The target was the CRISPR type III-B/RAMP module-associated protein Cmr5: MVEGLKVKTLEQERANFCLEEVKNLPKEKDKRDKYKANARRLPAFIVSNGLISTLAFYKSKEETKPVYYTLNKWLQKRGYIPRDKDALEEFVNKDFQILRLATTEILALANWLKRTVEIEIKEEKANSLGEREGQ

The starting design was a 92-residue minibinder: MTFKERFRRMFKNPSFRRLYRDLREIFERKLEEEGGLTRAAYQALEELQKRDGSYSQEERFGALYLIMVDSGYSEKDADLTFADIQEFLESQ

Predicted complex (target, then binder):
């Protein structure tokens, strides 16, 4: 056992998870742009509507579902829900204290996800305009 | 010093060993209730506090950390669960 190994902070784990999720997005521009838009809105959506309503909304639409899957995977990874369960289904039956605990964590992740998509999914409109002009 | 090393030293105290046994029983039951690690850990701390509020927060968290490691969770998972719960409690 190596005694000198550094233990990652929770902030580092949130950041690394979000980076991996964004790196693994489909290459299609439309899908990346929609993910970015929906991830950017996510923190404010949670603050305004609460966890249950946010999960329901993001699960309900094809364009938001990829963000819902990111949230679901994180909740499973961090042990707020079982590994093979759906977050919305699990949380509609949880008591208030568990919902508060999960909401605090999901908001922290959502803020990291918003920052990550803003950095990693850069504006491509300038490149698209340049490409059109060069042709 | 790692959390595991720090908390293992507390095991010399018979009172801490009793805490560990009681908390482990609750934690295992909470896990069986189809929870994840962090949910089960949090609920176990709550139930222990209701049964016996005489332990310090360091004693409770130390016992819980060791229980998670002894139950087969990685030190990383235990560290992160510990951090999740501490951040939540401090945010109240």
């Amino acid at each position: 056992m190596v005694e000198g190994l550094k233990v990652k902070t929770l902030e580092q784990e949130r950041a690394n998870f979000c980076l991996e999720e964004v790196k693994n997005l489909p290459k299609e521009k439309d899908k990346r742009d929609k993910y970015k838009a929906n991830a950017r809105r996510l923190p404010a959506f949670i603050v305004s509507n609460g966890l249950i309503s946010t999960l329901a909304f993001y699960k309900s639409k094809e364009e938001t579902k990829p963000v819902y899957y990111t949230l679901n995977k994180w909740l499973q990874k961090r042990g707020y829900i079982p590994r093979d369960k759906d977050a919305l289904e699990e949380f509609v039956n949880k008591d208030f204290q568990i919902l508060r605990l999960a909401t605090t964590e999901i908001l922290a992740l959502a803020n990291w996800l918003k920052r990550t998509v803003e950095i990693e999914i850069k504006e491509e409109k300038a490149n698209s305009l340049g490409e059109r002009e060069g042709q | 010093m790692t959390f595991k090393e720090r908390f293992r030293r507390m095991f010399k105290n018979p009172s801490f060993r009793r805490l560990y046994r009681d908390l482990r029983e609750i934690f295992e039951r909470k896990l069986e209730e189809e929870g994840g690690l962090t949910r089960a850990a949090y609920q176990a701390l709550e139930e222990l506090q209701k049964r016996d509020g005489s332990y310090s927060q360091e004693e409770r968290f130390g016992a819980l950390y060791l229980i998670m490691v002894d139950s087969g969770y990685s030190e990383k998972d235990a560290d992160l669960t510990f951090a999740d719960i501490q951040e939540f409690l401090e945010s109240q």

The site on Cmr5 comprised a helix bearing Leu10, Glu13 and Arg14, a helix end and loop from Arg78 to Tyr80, and a helix bearing Ile98, Leu101 and Glu105. The binder met it with its third and fifth helices. All structures and binding effects described here came from computation rather than experiment.

Per the model, leucine in place of Phe3, in the binder's first helix, probably did not alter affinity. Phenylalanine had no steady contact, and leucine only grazed the target's Met1, Val2 and Gly4. The starting sequence remained the working design.

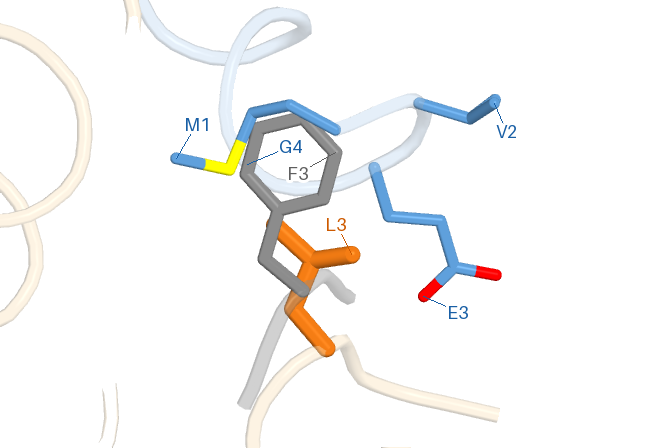
Leucine (orange) in place of Phe3 (gray), with target Met1, Val2, Glu3 and Gly4 (blue). Dashes in these pictures mark polar contacts in a single prediction; the text goes by what most predictions agree on, which may be fewer bonds.

The modeled complex suggested that serine in place of Asp84, in the fifth helix, greatly tightened binding. Aspartate had formed salt bridges with target Arg14 and Arg78 and a hydrogen bond with Tyr80, but it also lay against Leu10 and near the negative Glu105. Serine only brushed Leu10, Tyr80 and Glu105. Enclosing a carboxylate beside another acid may have cost more than the salt bridges repaid. This became the working design.

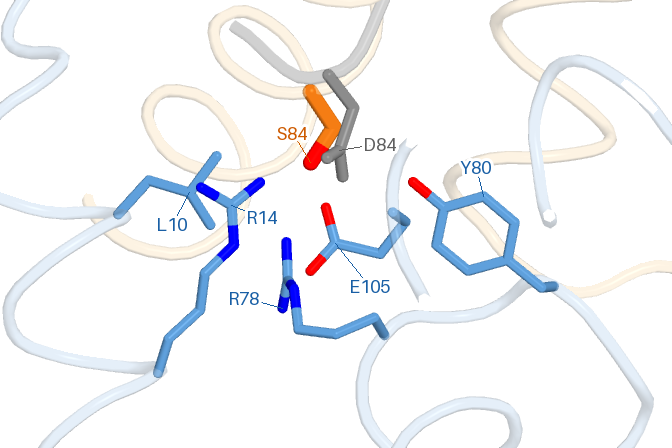
Serine in place of Asp84, with target Leu10, Arg14, Arg78, Tyr80 and Glu105.

Given arginine in place of Phe88, the next design was expected to bind far less well than the working design. This fifth-helix ring had rested on target Arg100, Leu101 and Thr104, a patch that plausibly suited a nonpolar group better than another positive charge. The variant could not be placed reliably on the target and was dropped.

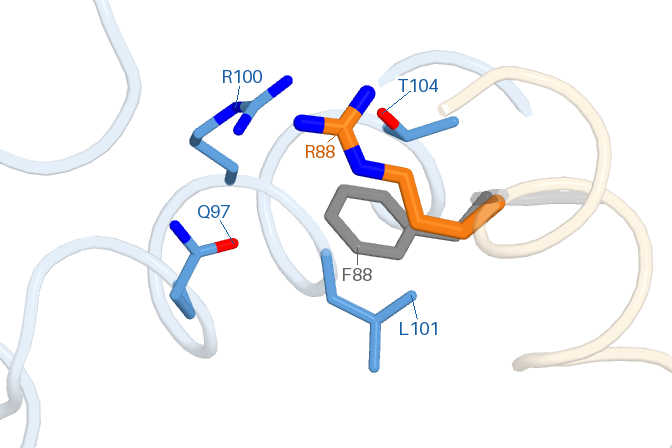
Arginine in place of Phe88, with target Gln97, Arg100, Leu101 and Thr104.

Putting histidine in place of Gly36, in the loop before the third helix, greatly loosened the predicted grip. Glycine had skimmed target Gly79, whereas histidine pressed against Gly79, Ile81 and Pro82. Binder Arg39 gained contacts but lost its backbone hydrogen bond to Gly79, and binder Tyr42 left target Ile98. The bulky ring may have unseated the helix, and glycine stayed.

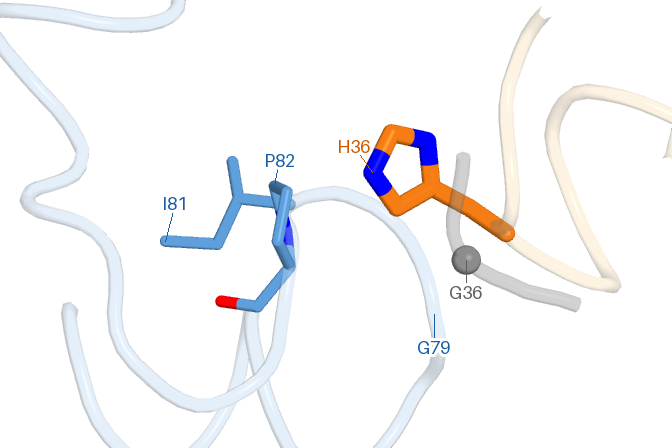
Histidine in place of Gly36, with target Gly79, Ile81 and Pro82.

Per the model, isoleucine in place of Ser84 probably impaired recognition severely. No trustworthy complex emerged, but a branched, nonpolar side chain may have crowded the space between target Leu10, Tyr80 and Glu105. Taken with the aspartate result, this suggested a need for something both small and uncharged. Serine was kept.

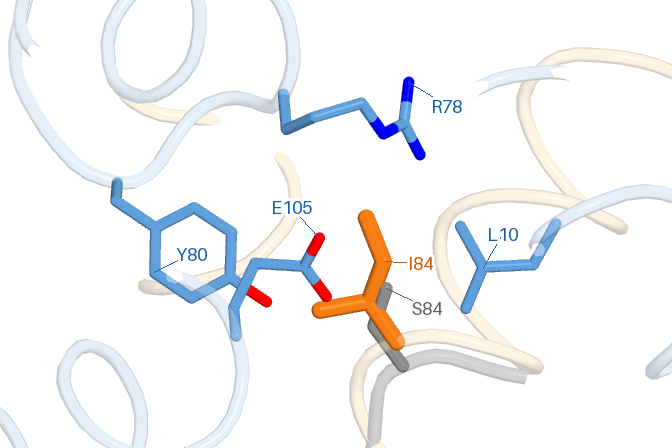
Isoleucine in place of Ser84, laid onto the earlier design's pose, with target Leu10, Arg78, Tyr80 and Glu105.

A design with leucine in place of Phe3 and aspartate in place of both Ser84 and Gln86 was predicted to bind far less tightly and was discarded. In the working design, Phe3 lay against target Gly4 and Leu5, and Gln86 against Met1 and Leu5. The variant's placement was uncertain. Restoring the acid near target Glu105 was a likely contributor, although the other mutations could have shared the blame.

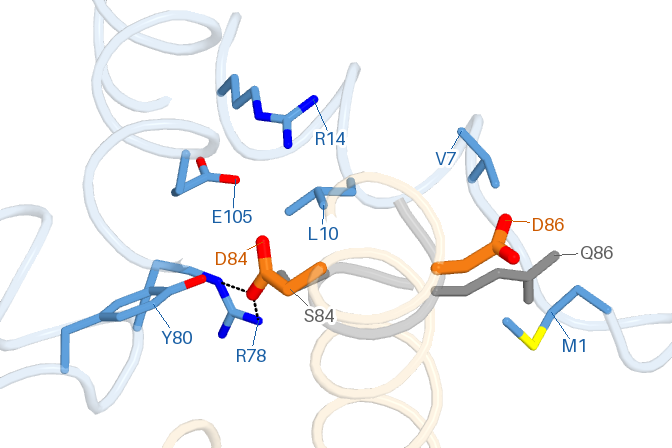
Aspartate in place of Ser84 and Gln86, with target Met1, Leu10, Arg14, Arg78 and Glu105.

Valine in place of Ala83, in the fifth helix, probably left the computed affinity unchanged. It kept alanine's contact with target Leu10 and also reached Lys6 and Val7. The extra packing brought no evident benefit, so alanine remained.

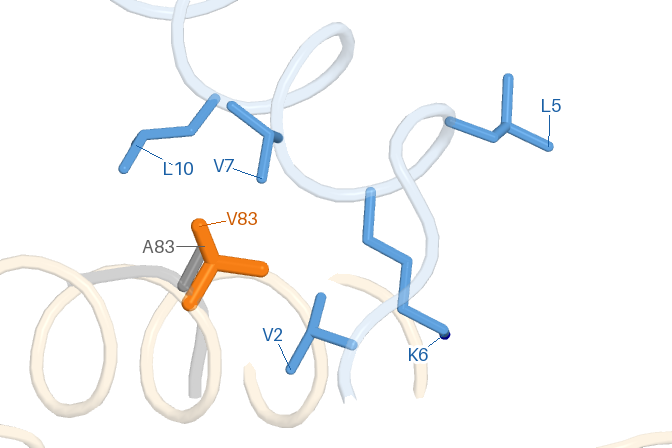
Valine in place of Ala83, with target Lys6, Val7 and Leu10.

The modeled complex suggested that tyrosine in place of Gln92, the binder's last residue, loosened binding. Glutamine had hydrogen-bonded to target Arg100, while tyrosine found no lasting partner. Losing that bond was the likely cost, and the mutation was set aside.

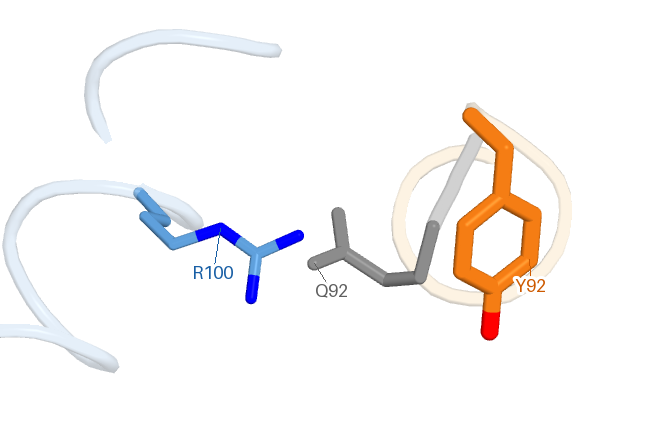
Tyrosine in place of Gln92, with target Arg100.

Given phenylalanine in place of Gln57, tyrosine in place of Leu80 and methionine in place of Gln92, binding was expected to fall far short of the working design's. Gln57, in the fourth helix, had touched target Met1, and Leu80, in the fifth, had nestled among target Thr9, Leu10, Glu13 and Arg78. Tyrosine may have overfilled that niche, and methionine lacked the amide that had bonded to target Arg100. With simultaneous changes and no dependable structure, the cause stayed unresolved, and none was kept.

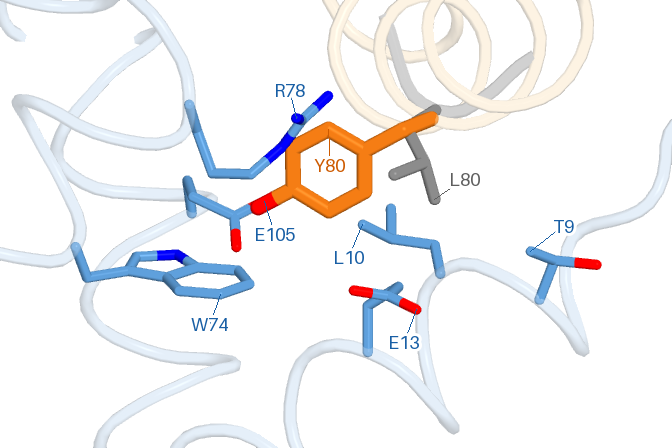
Tyrosine in place of Leu80, laid onto the earlier design's pose, with target Thr9, Leu10, Glu13, Trp74 and Arg78.

Introducing serine in place of Gln86, in the fifth helix, left the predicted grip about the same. The shorter side chain gave up target Met1 and Leu5 and barely reached Glu3, which suggested that those contacts contributed little. The working design stood.

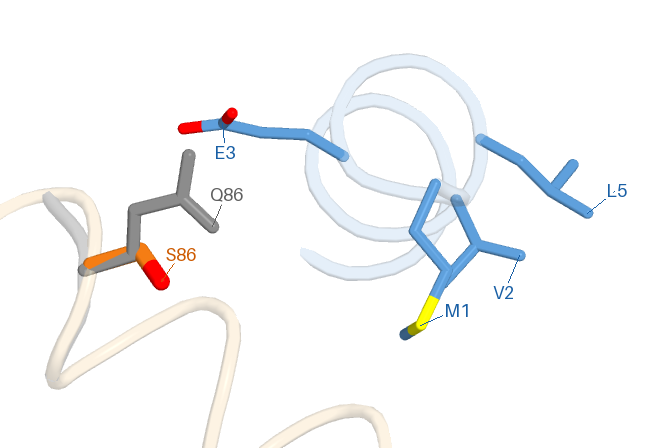
Serine in place of Gln86, with target Met1, Val2, Glu3 and Leu5.

Per the model, histidine in place of Leu37, at the start of the third helix, probably enhanced recognition. In the working design, leucine made only glancing contact with target Gly79. Histidine lay against Arg78 and Gly79 and hydrogen-bonded to the backbone of Arg78, while its own backbone bonded to that of Gly79. A polar ring apparently suited this exposed stretch of main chain, and it was carried forward.

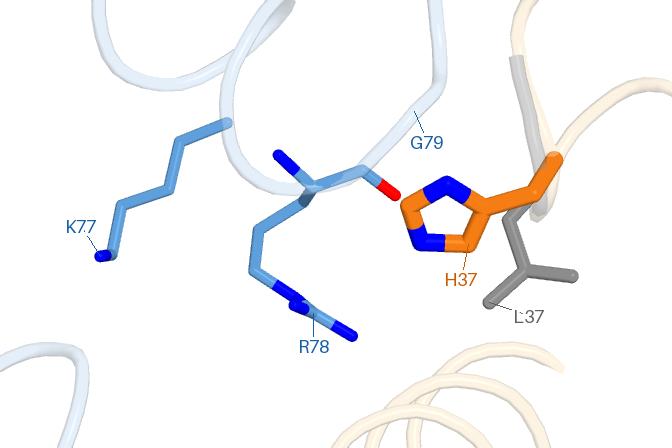
Histidine in place of Leu37, with target Lys77, Arg78 and Gly79.

The design with histidine in place of Ser91 was predicted to bind about as tightly as the working design. Serine, at the end of the fifth helix, had scarcely met target Thr104, and histidine made no consistent contact. It was not adopted.

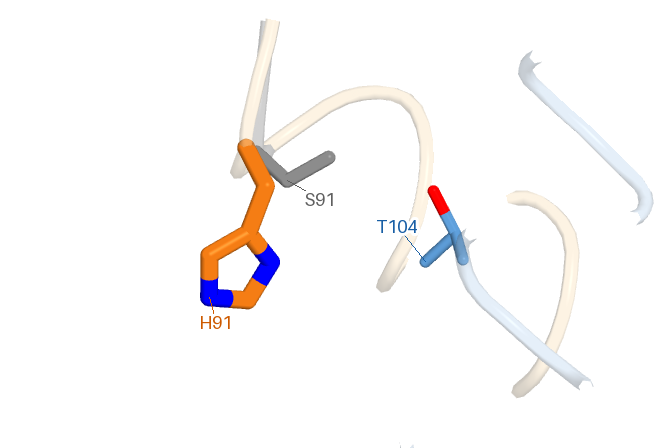
Histidine in place of Ser91, with target Thr104.

According to the model, valine in place of Arg39, in the third helix, probably boosted affinity. It preserved the backbone hydrogen bond to target Gly79 and the contact with Ile98, and added packing against Tyr80. A compact hydrophobic group likely fitted these residues better than a long, charged one. Valine joined the working design.

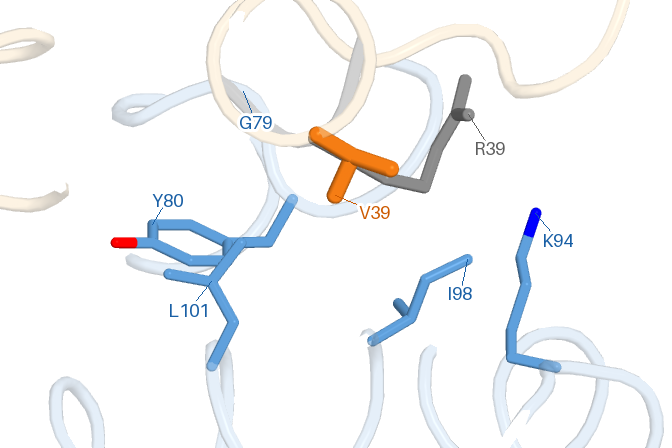
Valine in place of Arg39, with target Gly79, Tyr80, Lys94 and Ile98.

The modeled complex suggested that phenylalanine in place of Glu34, alanine in place of Gly36 and leucine in place of Phe82 together tightened binding. In the second helix, position 34 traded a salt bridge with target Lys94 for packing against Lys94 and Ile98. Alanine settled onto target Gly79, Tyr80 and Ile81, which glycine had only brushed, and leucine kept the fifth helix's contact with target Leu5. Broader nonpolar contact may have helped, though this design alone could not apportion the credit. All three were carried forward.

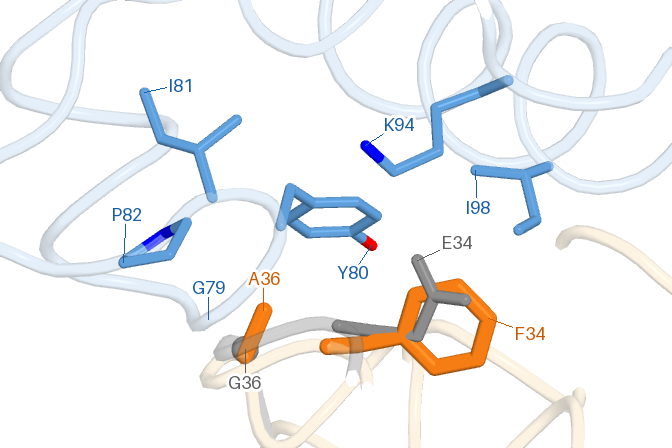
Alanine in place of Gly36 and phenylalanine in place of Glu34, with target Gly79, Tyr80, Ile81, Lys94 and Ile98.

Given methionine in place of Phe3, glycine in place of Glu58 and proline in place of Asp77, the design was expected to bind far more weakly and was rejected. Phe3 had rested on target Gly4 and Leu5, Glu58 had grazed Val2, and Asp77 had formed a salt bridge with Arg78. The new contacts could not be established. Besides removing that bridge, the mutations may have destabilized the fourth and fifth helices, since glycine and proline generally disfavor helical structure.

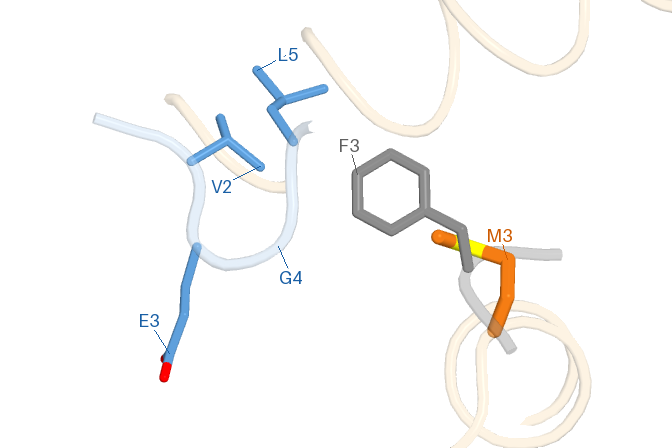
Methionine in place of Phe3, laid onto the earlier design's pose, with target Val2, Glu3, Gly4 and Leu5.

Restoring glycine in place of Ala36 left the modeled grip essentially unchanged, although contact with the target loop around Gly79 and Ile81 became faint. The earlier joint gain therefore probably came from binder Phe34, Leu82 or both. Alanine stayed in the working design.

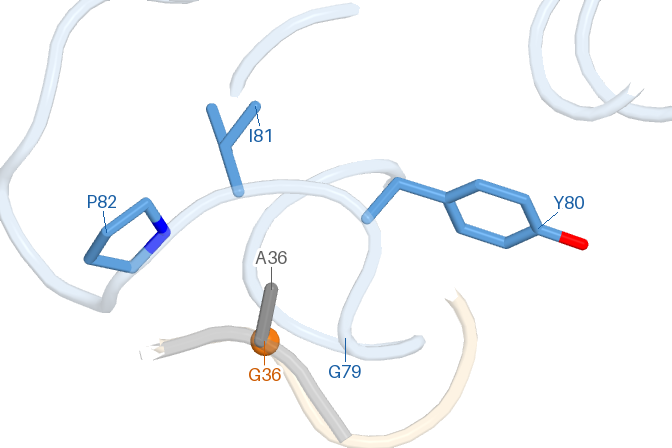
Glycine in place of Ala36, with target Gly79, Tyr80, Ile81 and Pro82.

Per the model, tyrosine in place of Gln86 probably left recognition intact. It still lay against target Met1 and Leu5 but lacked glutamine's hydrogen bond to the Val2 backbone. As with serine, the position appeared tolerant, and glutamine was retained.

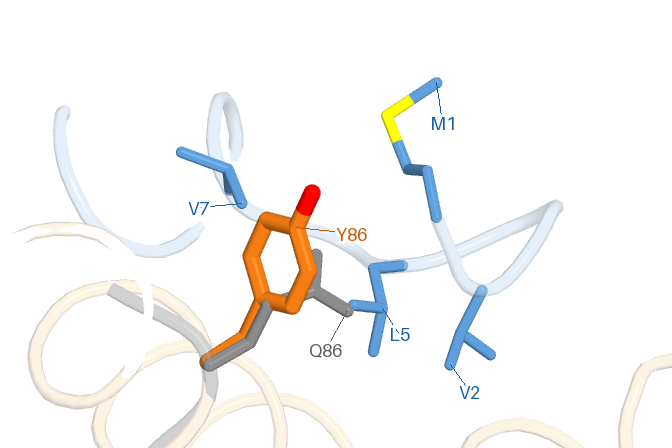
Tyrosine in place of Gln86, with target Met1, Val2, Leu5 and Val7.

The best design overall carried Phe34, Ala36, His37, Val39, Leu82 and Ser84, and was predicted to bind far better than the start, with a confidently modeled interface.

Its sequence was: MTFKERFRRMFKNPSFRRLYRDLREIFERKLEEFGAHTVAAYQALEELQKRDGSYSQEERFGALYLIMVDSGYSEKDADLTLASIQEFLESQ

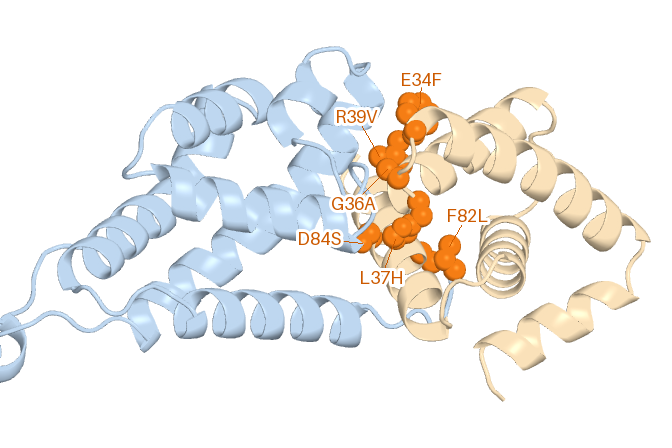
The final complex, with the target pale blue, the binder pale orange and side chains that differ from the start as orange spheres.

The predictions favored a binder whose third helix began with backbone hydrogen bonds to target Gly79, supported by a hydrogen-bonding histidine at position 37 and a compact hydrophobic residue at 39 against target Tyr80 and Ile98. An aromatic residue at 34 possibly extended that packing. On the fifth helix, the clearest preference was for a small, neutral side chain at 84, with leucine at 80 and phenylalanine at 88 retained for packing, and glutamine just beyond at 92 to reach target Arg100. Binder positions 83, 86 and 91 tolerated the single mutations tried. The predictions argued against an acid or a bulky branch at 84, a large ring at 36, arginine at 88 and tyrosine at 92, and, less certainly, against a larger residue at 80 or helix breakers at 58 and 77.